Student: The target is a RidA family protein from the Bacteroidota/Chlorobiota group: MQRAAITDAKTIGPYSPAQQVGNFLFVSGQIGLNTLTGKLESQDIETETRQVLVNLMGILQSAGYDSSNVVSTNVYLKDINDFVKMNVVYAKYFQEGNYPTRATVQVAALPKDARIEISAIAYKSNKK

The starting antibody Fv, numbered sequentially along each chain, is: VH: EVQLQQSGPELVKPGASVKISCKASGYDFTKYMLHWVKQSHGKSLEWVGYTVTKYGSTGYNQKFKSKATLTLDNSSRTAYMELRSLTSEDSAVYYCVRDPISLSPDGYIYWGQGTTLTVSS VL: DIKMTQSPSSMYASLGERVTITCKASQGILNFISWFQQKPGKSPKTLIYRSSNLADGVPSRFSGSGSGQDYSLTISSLEYEDMGIYYCLQDAFHPMTFGAGTKLELK

Computed backbone of the complex, before any changes:
Amino acid sequence: MQRAAITDAKTIGPYSPAQQVGNFLFVSGQIGLNTLTGKLESQDIETETRQVLVNLMGILQSAGYDSSNVVSTNVYLKDINDFVKMNVVYAKYFQEGNYPTRATVQVAALPKDARIEISAIAYKSNKK
Amino acid sequence: EVQLQQSGPELVKPGASVKISCKASGYDFTKYMLHWVKQSHGKSLEWVGYTVTKYGSTGYNQKFKSKATLTLDNSSRTAYMELRSLTSEDSAVYYCVRDPISLSPDGYIYWGQGTTLTVSS
Amino acid sequence: DIKMTQSPSSMYASLGERVTITCKASQGILNFISWFQQKPGKSPKTLIYRSSNLADGVPSRFSGSGSGQDYSLTISSLEYEDMGIYYCLQDAFHPMTFGAGTKLELK
Repeated sequence: MQRAAITDAKTIGPYSPAQQVGNFLFVSGQIGLNTLTGKLESQDIETETRQVLVNLMGILQSAGYDSSNVVSTNVYLKDINDFVKMNVVYAKYFQEGNYPTRATVQVAALPKDARIEISAIAYKSNKK
Repeated sequence: EVQLQQSGPELVKPGASVKISCKASGYDFTKYMLHWVKQSHGKSLEWVGYTVTKYGSTGYNQKFKSKATLTLDNSSRTAYMELRSLTSEDSAVYYCVRDPISLSPDGYIYWGQGTTLTVSS
Repeated sequence: DIKMTQSPSSMYASLGERVTITCKASQGILNFISWFQQKPGKSPKTLIYRSSNLADGVPSRFSGSGSGQDYSLTISSLEYEDMGIYYCLQDAFHPMTFGAGTKLELK
């Protein structure tokens, strides 16, 4: 099974933004870095979650995937009390009736003191 | 038939408060949320905030957080926007707007008829 | 906040003419853009959602395109009923933000 790194997105460490393995795409955890400045500039959880999801969807698109192909996500929150506001934002990027599987946990810290990080696995059958 | 029926025009004095309503019908509430949008004469539109039943959440544009209070009465399917400490700059048409809560192949933003607020001495 | 720069601010066009209105976002918005029309004294009516999807009851002469930061609304053959003000709206980020509008008038 062949694999290919997706290299056209920003990273802050020694990892690929994504790796494609056959029909699967494994997307590294995204934090809410502004794509123009490279900095974490969001002032609240809703704005930061939107930036995370925009960054994640950008990586999917660059590899020929979209959110309908996402089968699983992991959500890491600095504060679990942000769960409801995170969900309002998160839902806008996926189709009801076809949401990915998900785990959501509170963590002690995230890179650059982020409020949220999301990783994803996507799958796309041939010809699609 | 989708309907967003907003309350009628309001003429109020500076310093007062007003509560504008939006009664929704004709669609599955579990699939949508409601926003409020301000359209001032000679200015572009501005988003005020949202309410959503499914998640029990309300969010605000920071610009309006000290001006507006958004509530939702699920039993009557009615959203409310209260604007306080009114000034002439609050004079505008306010729209209630339906928006899908998720990415929907068939769902899009649907606009209410608007409520004109005039703040005058 | 995401700035939506809409062009032109106003225009005159003839019946049957192809009309294109553009919006440029201050950063990428992943096709989370809607276009709507507002006629004088009326509430807005959504034409296009998620960059290129036609809303119910909207004539096929309307189309949307674009990606990243740059988006367009096109009317392939202008009709009398198309007079009004056109706006773009992004909802990739909150606050949702709007273009300043394009007033379309017939020659």

Tutor: Every structure and outcome here is a computed prediction, with no laboratory measurement behind it.

Student: Suppose I claim that heavy-chain Lys54→Arg + Tyr55→Phe improves on the starting design. Do you agree?

Tutor: I agree, it is predicted to bind better. In CDR-H2, Arg54 keeps the salt bridge to target Glu96, and its broader charged tip adds a hydrogen bond to target Tyr99. Phe55 still packs against target Val88 and Ala91 and adds Asn87. Either could be responsible, and both enter the parent sequence.

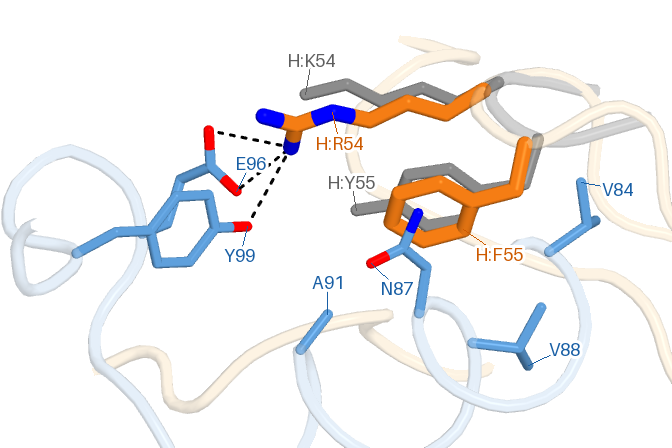
Heavy-chain Lys54→Arg + Tyr55→Phe near target Asn87, Val88, Ala91, Glu96 and Tyr99, with old side chains gray, new ones orange and target residues blue. In every panel, a dashed line is a polar contact in that particular model; the text counts only contacts that most of the models share.

Student: Which should bind more tightly, heavy-chain Ile101→Val + light-chain His94→Phe or the parent sequence?

Tutor: The parent sequence, by prediction. Val101 in CDR-H3 keeps the backbone hydrogen bond to target Lys92. Phe94 in CDR-L3 gains contacts with target Glu46, Thr47 and Val89, but cannot reproduce histidine's hydrogen bond to Arg50. Either substitution could be costly.

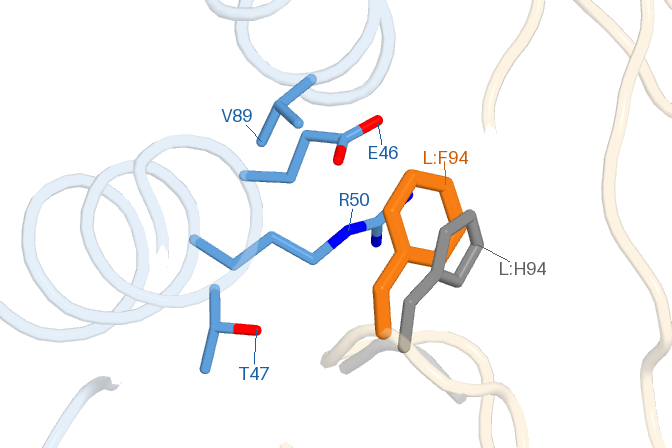
Light-chain His94→Phe beside target Glu46, Thr47, Arg50 and Val89.

Student: If we introduce heavy-chain Ile101→Val alone, should we expect improvement?

Tutor: No, expect a large decline. This time the backbone bond goes, and valine only grazes target Val88, Ala91 and Lys92. Heavy-chain Arg54 also loses target Tyr99. Isoleucine may help seat the loop, though the contacts don't explain why the paired design suffers less.

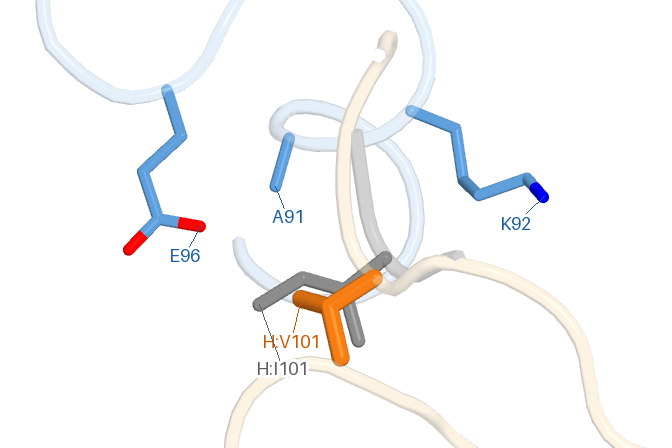
Heavy-chain Ile101→Val near target Ala91, Lys92 and Glu96.

Student: Is heavy-chain Ile101→Arg + Ser102→Val a weaker or stronger partner?

Tutor: Far weaker, the predictions suggest. In the parent sequence, Ser102 hydrogen-bonds to target Tyr99 and the Ala91 backbone, which valine's side chain cannot do. This design has no reliable pose, so its contacts are unknown.

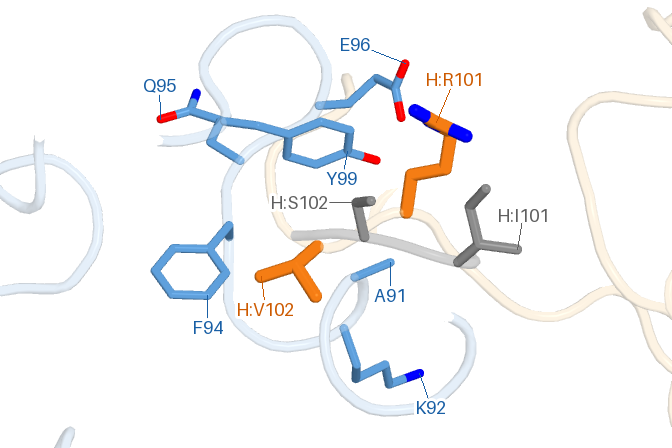
Heavy-chain Ile101→Arg + Ser102→Val overlaid on the parent pose, near target Ala91, Lys92, Glu96 and Tyr99.

Student: Say I claim that heavy-chain Thr53→Ala is an improvement.

Tutor: Agreed, modelled binding is better, and Ala53 is carried forward. Neither residue touches the target consistently, so contacts don't explain the gain. A smaller side chain might let CDR-H2 settle more comfortably.

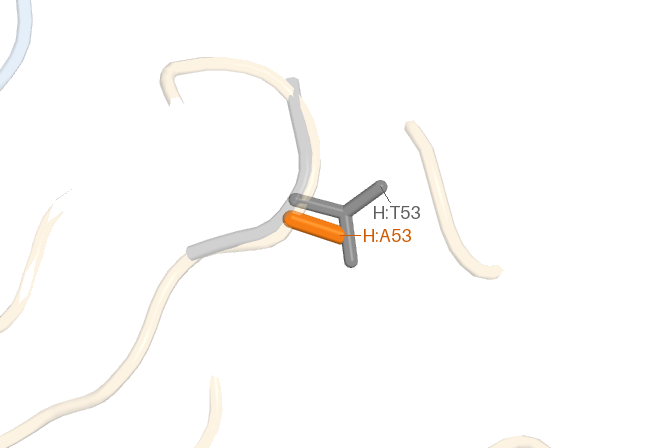
Heavy-chain Thr53→Ala, with no target residue close enough to draw.

Student: How does heavy-chain Leu103→Ile + light-chain Leu30→Val compare with the parent sequence?

Tutor: The new design is predicted to bind more tightly, so both stay. Ile103 keeps backbone hydrogen bonds to target Phe94 and Glu96, while its packing shifts from Tyr93 and Phe94 to Tyr93 and Gln95. Val30 in CDR-L1 adds target Gln61 to Val54 and Met57. Hydrogen bonds also appear from heavy-chain Ser57 to target Lys85 and from light-chain Gln27 to target Gln51. The pair may simply fit more snugly.

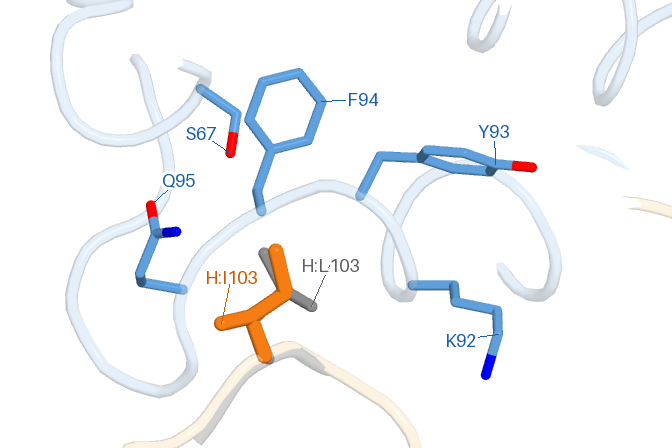
Heavy-chain Leu103→Ile beside target Ser67, Lys92, Tyr93, Phe94 and Gln95.

Student: Should we expect heavy-chain Ser102→Val alone to help?

Tutor: No, expect a steep decline. Valine packs against target Ala91, Glu96 and Tyr99, but both of serine's hydrogen bonds disappear, as do CDR-H2 bonds to target Tyr99 and Lys85. The hydroxyl appears to matter more than added hydrophobic surface.

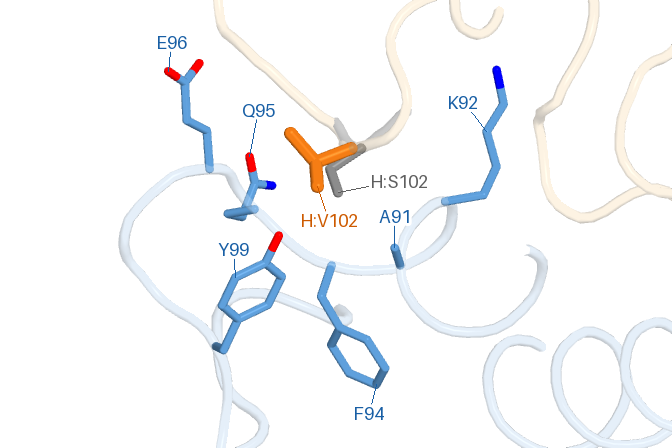
Heavy-chain Ser102→Val near target Ala91, Glu96 and Tyr99.

Student: Is heavy-chain Gly59→Leu + light-chain Phe32→Tyr weaker or stronger?

Tutor: Much weaker, as modelled. Gly59 only brushes target Lys85, whereas leucine presses against Glu46, which loses its hydrogen bond to heavy-chain Tyr50. Tyr32 keeps target Tyr93 and trades packing on Lys92 for a bond to its backbone. Crowding near the acidic Glu46 is plausible, but neither substitution is isolated.

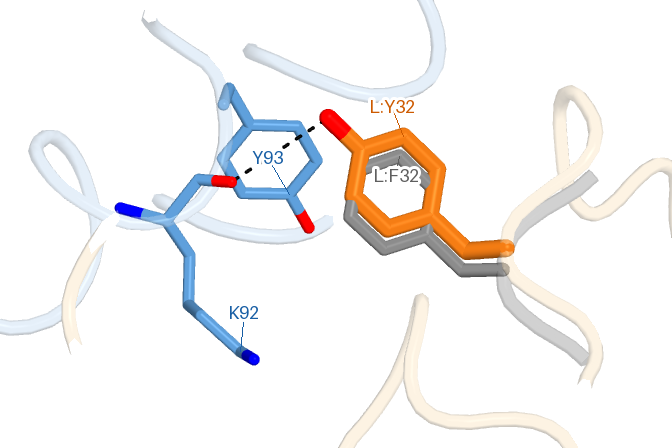
Light-chain Phe32→Tyr beside target Lys92 and Tyr93.

Student: My next claim is that heavy-chain Tyr50→Phe + light-chain Gln27→Asp binds better.

Tutor: I disagree, it is predicted to bind worse. Phe50 still rests against target Val88 but lacks the hydroxyl that bonds to Glu46. Asp27 stays against target Leu36 and switches its hydrogen bond from Gln51 to Asn34. Two CDR-H2 bonds to target Lys85 also vanish, suggesting that this loop loosens.

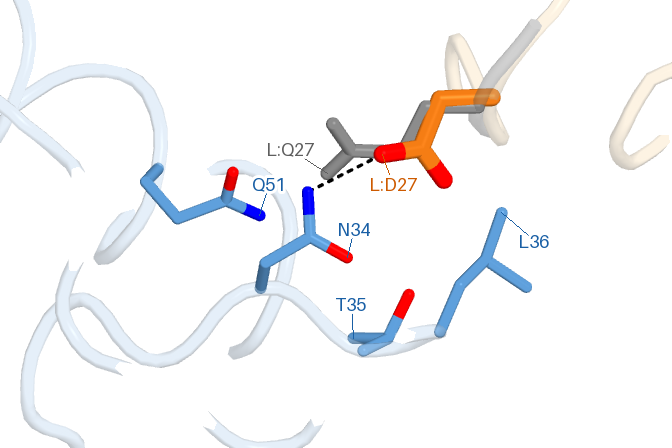
Light-chain Gln27→Asp near target Asn34, Leu36 and Gln51.

Student: Which is tighter, heavy-chain Ile103→Leu + light-chain Asp91→Leu or the parent sequence?

Tutor: The predictions favor the parent sequence. Leu103 keeps its backbone bonds and regains packing against target Phe94. Leu91 retains a backbone bond to target Arg50 but gives up aspartate's salt bridge to Lys92. Removing that charge probably hurts, although the reversion at 103 may contribute.

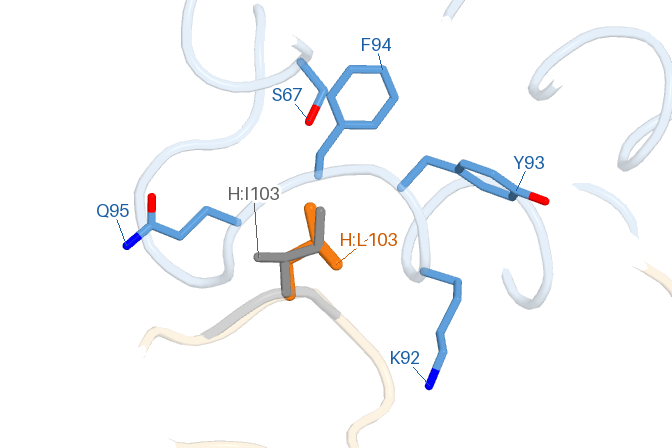
Heavy-chain Ile103→Leu beside target Tyr93, Phe94 and Gln95.

Student: Would heavy-chain Ser102→Tyr be expected to improve things?

Tutor: No, expect a decline. Tyrosine packs against target Ala91, Glu96 and Tyr99 without making serine's hydrogen bonds. Heavy-chain Arg54 loses both its partners, though heavy-chain Lys31 takes over the Glu96 salt bridge. The site seems to need a hydroxyl close to the backbone.

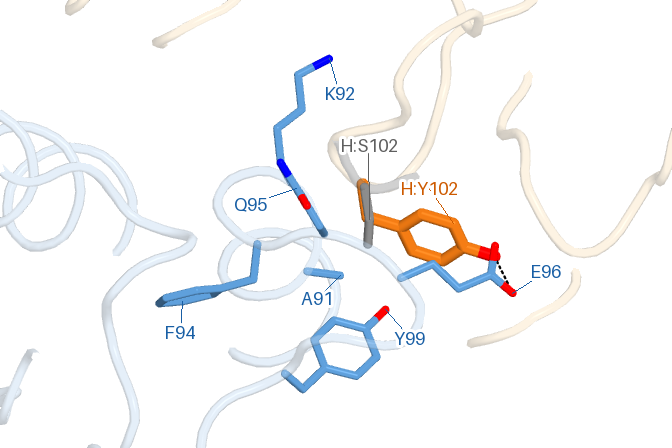
Heavy-chain Ser102→Tyr near target Ala91, Glu96 and Tyr99.

Student: Does heavy-chain Thr58→Glu make a weaker or stronger partner?

Tutor: Apparently neither, as predicted binding is about equal. Both residues bond to target Lys85 through the backbone, which likely makes the side chain unimportant. Thr58 stays.

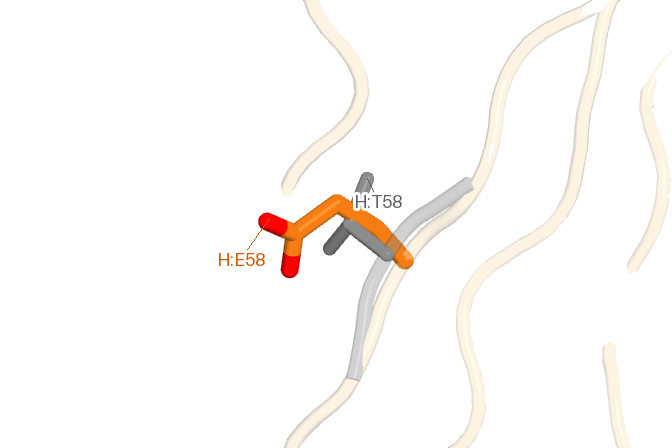
Heavy-chain Thr58→Glu, with no target residue close enough to draw.

Student: Would you agree that light-chain Ala92→Ser + Phe93→Leu is better?

Tutor: No, the prediction is about the same, so the parent sequence stands. Leu93 covers target Arg50, Gln51 and Val54 as phenylalanine does, and Ser92 keeps the bond to target Tyr93. Target Arg50 loses hydrogen bonds to light-chain positions 92 and 94 but gains a salt bridge with light-chain Asp91, which may compensate.

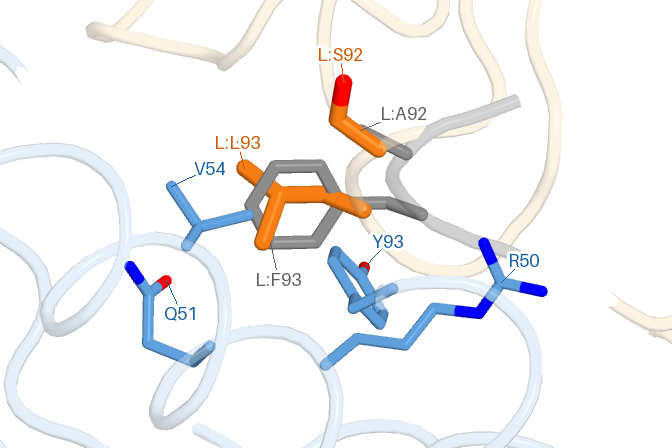
Light-chain Ala92→Ser + Phe93→Leu beside target Arg50, Gln51, Val54 and Tyr93.

Student: Between heavy-chain Ile103→Asn and the parent sequence, which holds more tightly?

Tutor: The parent sequence, as computed. Asparagine gains a hydrogen bond to target Ser67, but one backbone bond moves from target Glu96 to Lys92, and packing on Gln95 gives way to Phe94. That shift may unsettle its neighbors, since heavy-chain Arg54 loses target Tyr99.

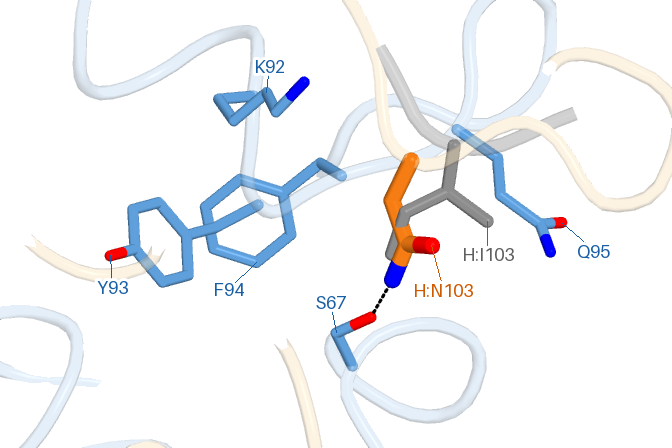
Heavy-chain Ile103→Asn near target Ser67, Lys92, Phe94 and Gln95.

Student: If we introduce heavy-chain Ile103→Phe + light-chain Asn31→Tyr, should binding improve?

Tutor: No, a decline is predicted. Phe103 packs against target Tyr93, Phe94 and Gln95, but shows the same backbone shift as asparagine. Tyr31, like Asn31, hardly reaches the target. Heavy-chain Tyr50 loses target Glu46 and Val88, so the added bulk at either position may tilt the antibody.

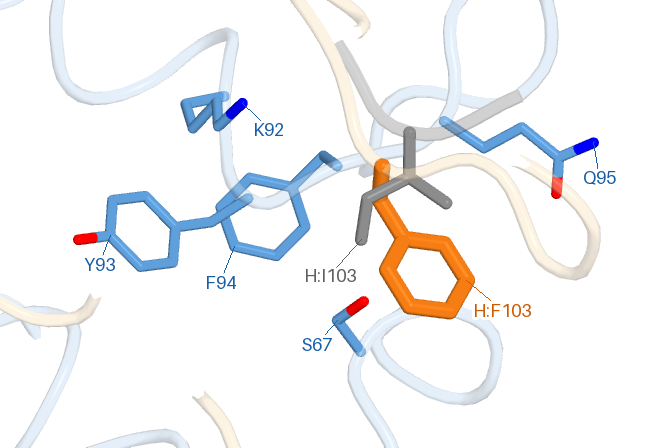
Heavy-chain Ile103→Phe beside target Lys92, Tyr93, Phe94 and Gln95.

Student: Is heavy-chain Arg54→Thr + Ile101→Trp weaker or stronger?

Tutor: Weaker, it appears from the predictions. Short, neutral Thr54 loses both target Glu96 and Tyr99. Trp101 keeps the backbone bond to target Lys92 and packs against Ala91, which heavy-chain Phe55 no longer contacts. The lost salt bridge and competition for space could both matter.

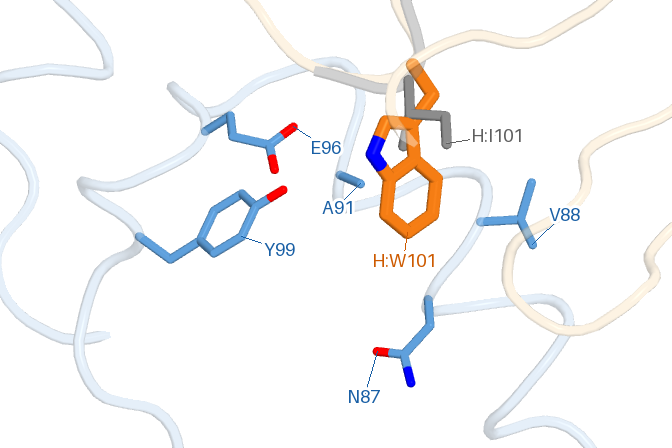
Heavy-chain Ile101→Trp near target Val88, Ala91, Glu96 and Tyr99.

Student: Suppose I claim that heavy-chain Ser102→Pro + light-chain Phe93→Asn binds better.

Tutor: I disagree, it is predicted to be far worse, with no dependable pose to inspect. Proline removes the hydroxyl that bonds to target Ala91 and Tyr99 and constrains the loop. Asparagine replaces a hydrophobic cover over target Arg50, Gln51 and Val54 with a small polar group. Either could be damaging.

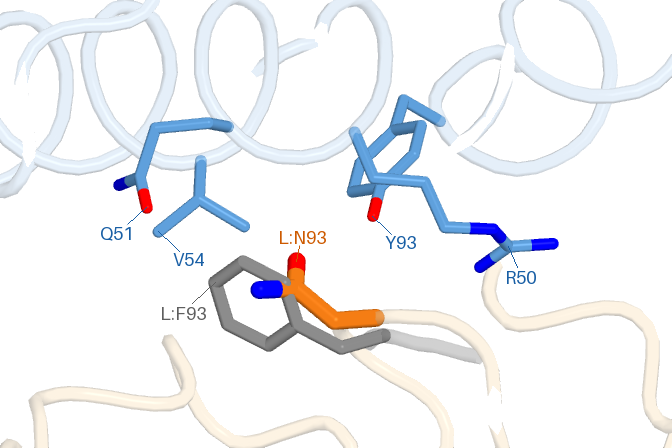
Heavy-chain Ser102→Pro + light-chain Phe93→Asn, shown at position 93 overlaid on the parent pose near target Arg50, Gln51, Val54 and Tyr93.

Student: Which design comes out best overall?

Tutor: The one carrying heavy-chain Thr53→Ala + Lys54→Arg + Tyr55→Phe + Leu103→Ile and light-chain Leu30→Val. It is predicted to bind far better than the start, with a confidently modelled interface: VH: EVQLQQSGPELVKPGASVKISCKASGYDFTKYMLHWVKQSHGKSLEWVGYTVARFGSTGYNQKFKSKATLTLDNSSRTAYMELRSLTSEDSAVYYCVRDPISISPDGYIYWGQGTTLTVSS VL: DIKMTQSPSSMYASLGERVTITCKASQGIVNFISWFQQKPGKSPKTLIYRSSNLADGVPSRFSGSGSGQDYSLTISSLEYEDMGIYYCLQDAFHPMTFGAGTKLELK

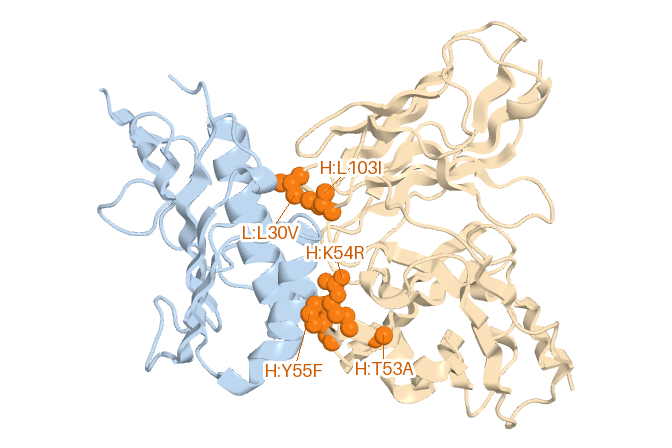
The final complex, with the target pale blue, the binder pale orange and substituted side chains as orange spheres.

Student: So what does this target want from a binder?

Tutor: The predictions favor a CDR-H3 that pairs its backbone with target Lys92, Phe94 and Glu96, using isoleucines at heavy-chain 101 and 103 around a small hydroxyl at Ser102. In CDR-H2, they favor Arg54 reaching target Glu96 and Tyr99, Phe55 over target Val88 and Ala91, Tyr50 bonding to target Glu46, and a small residue at 53. Heavy-chain 58 tolerates glutamate.

On the light chain, they favor acidic Asp91 opposite target Lys92, polar His94 against target Arg50, and hydrophobic side chains at 30 and 93 around target Val54. Several of these preferences rest on paired substitutions and are less certain.

The clearest things to avoid are replacing heavy-chain Ser102, shortening Ile101 and putting asparagine at 103. More packing seldom seems to repay the loss of the hydrogen bonds and salt bridges already in place.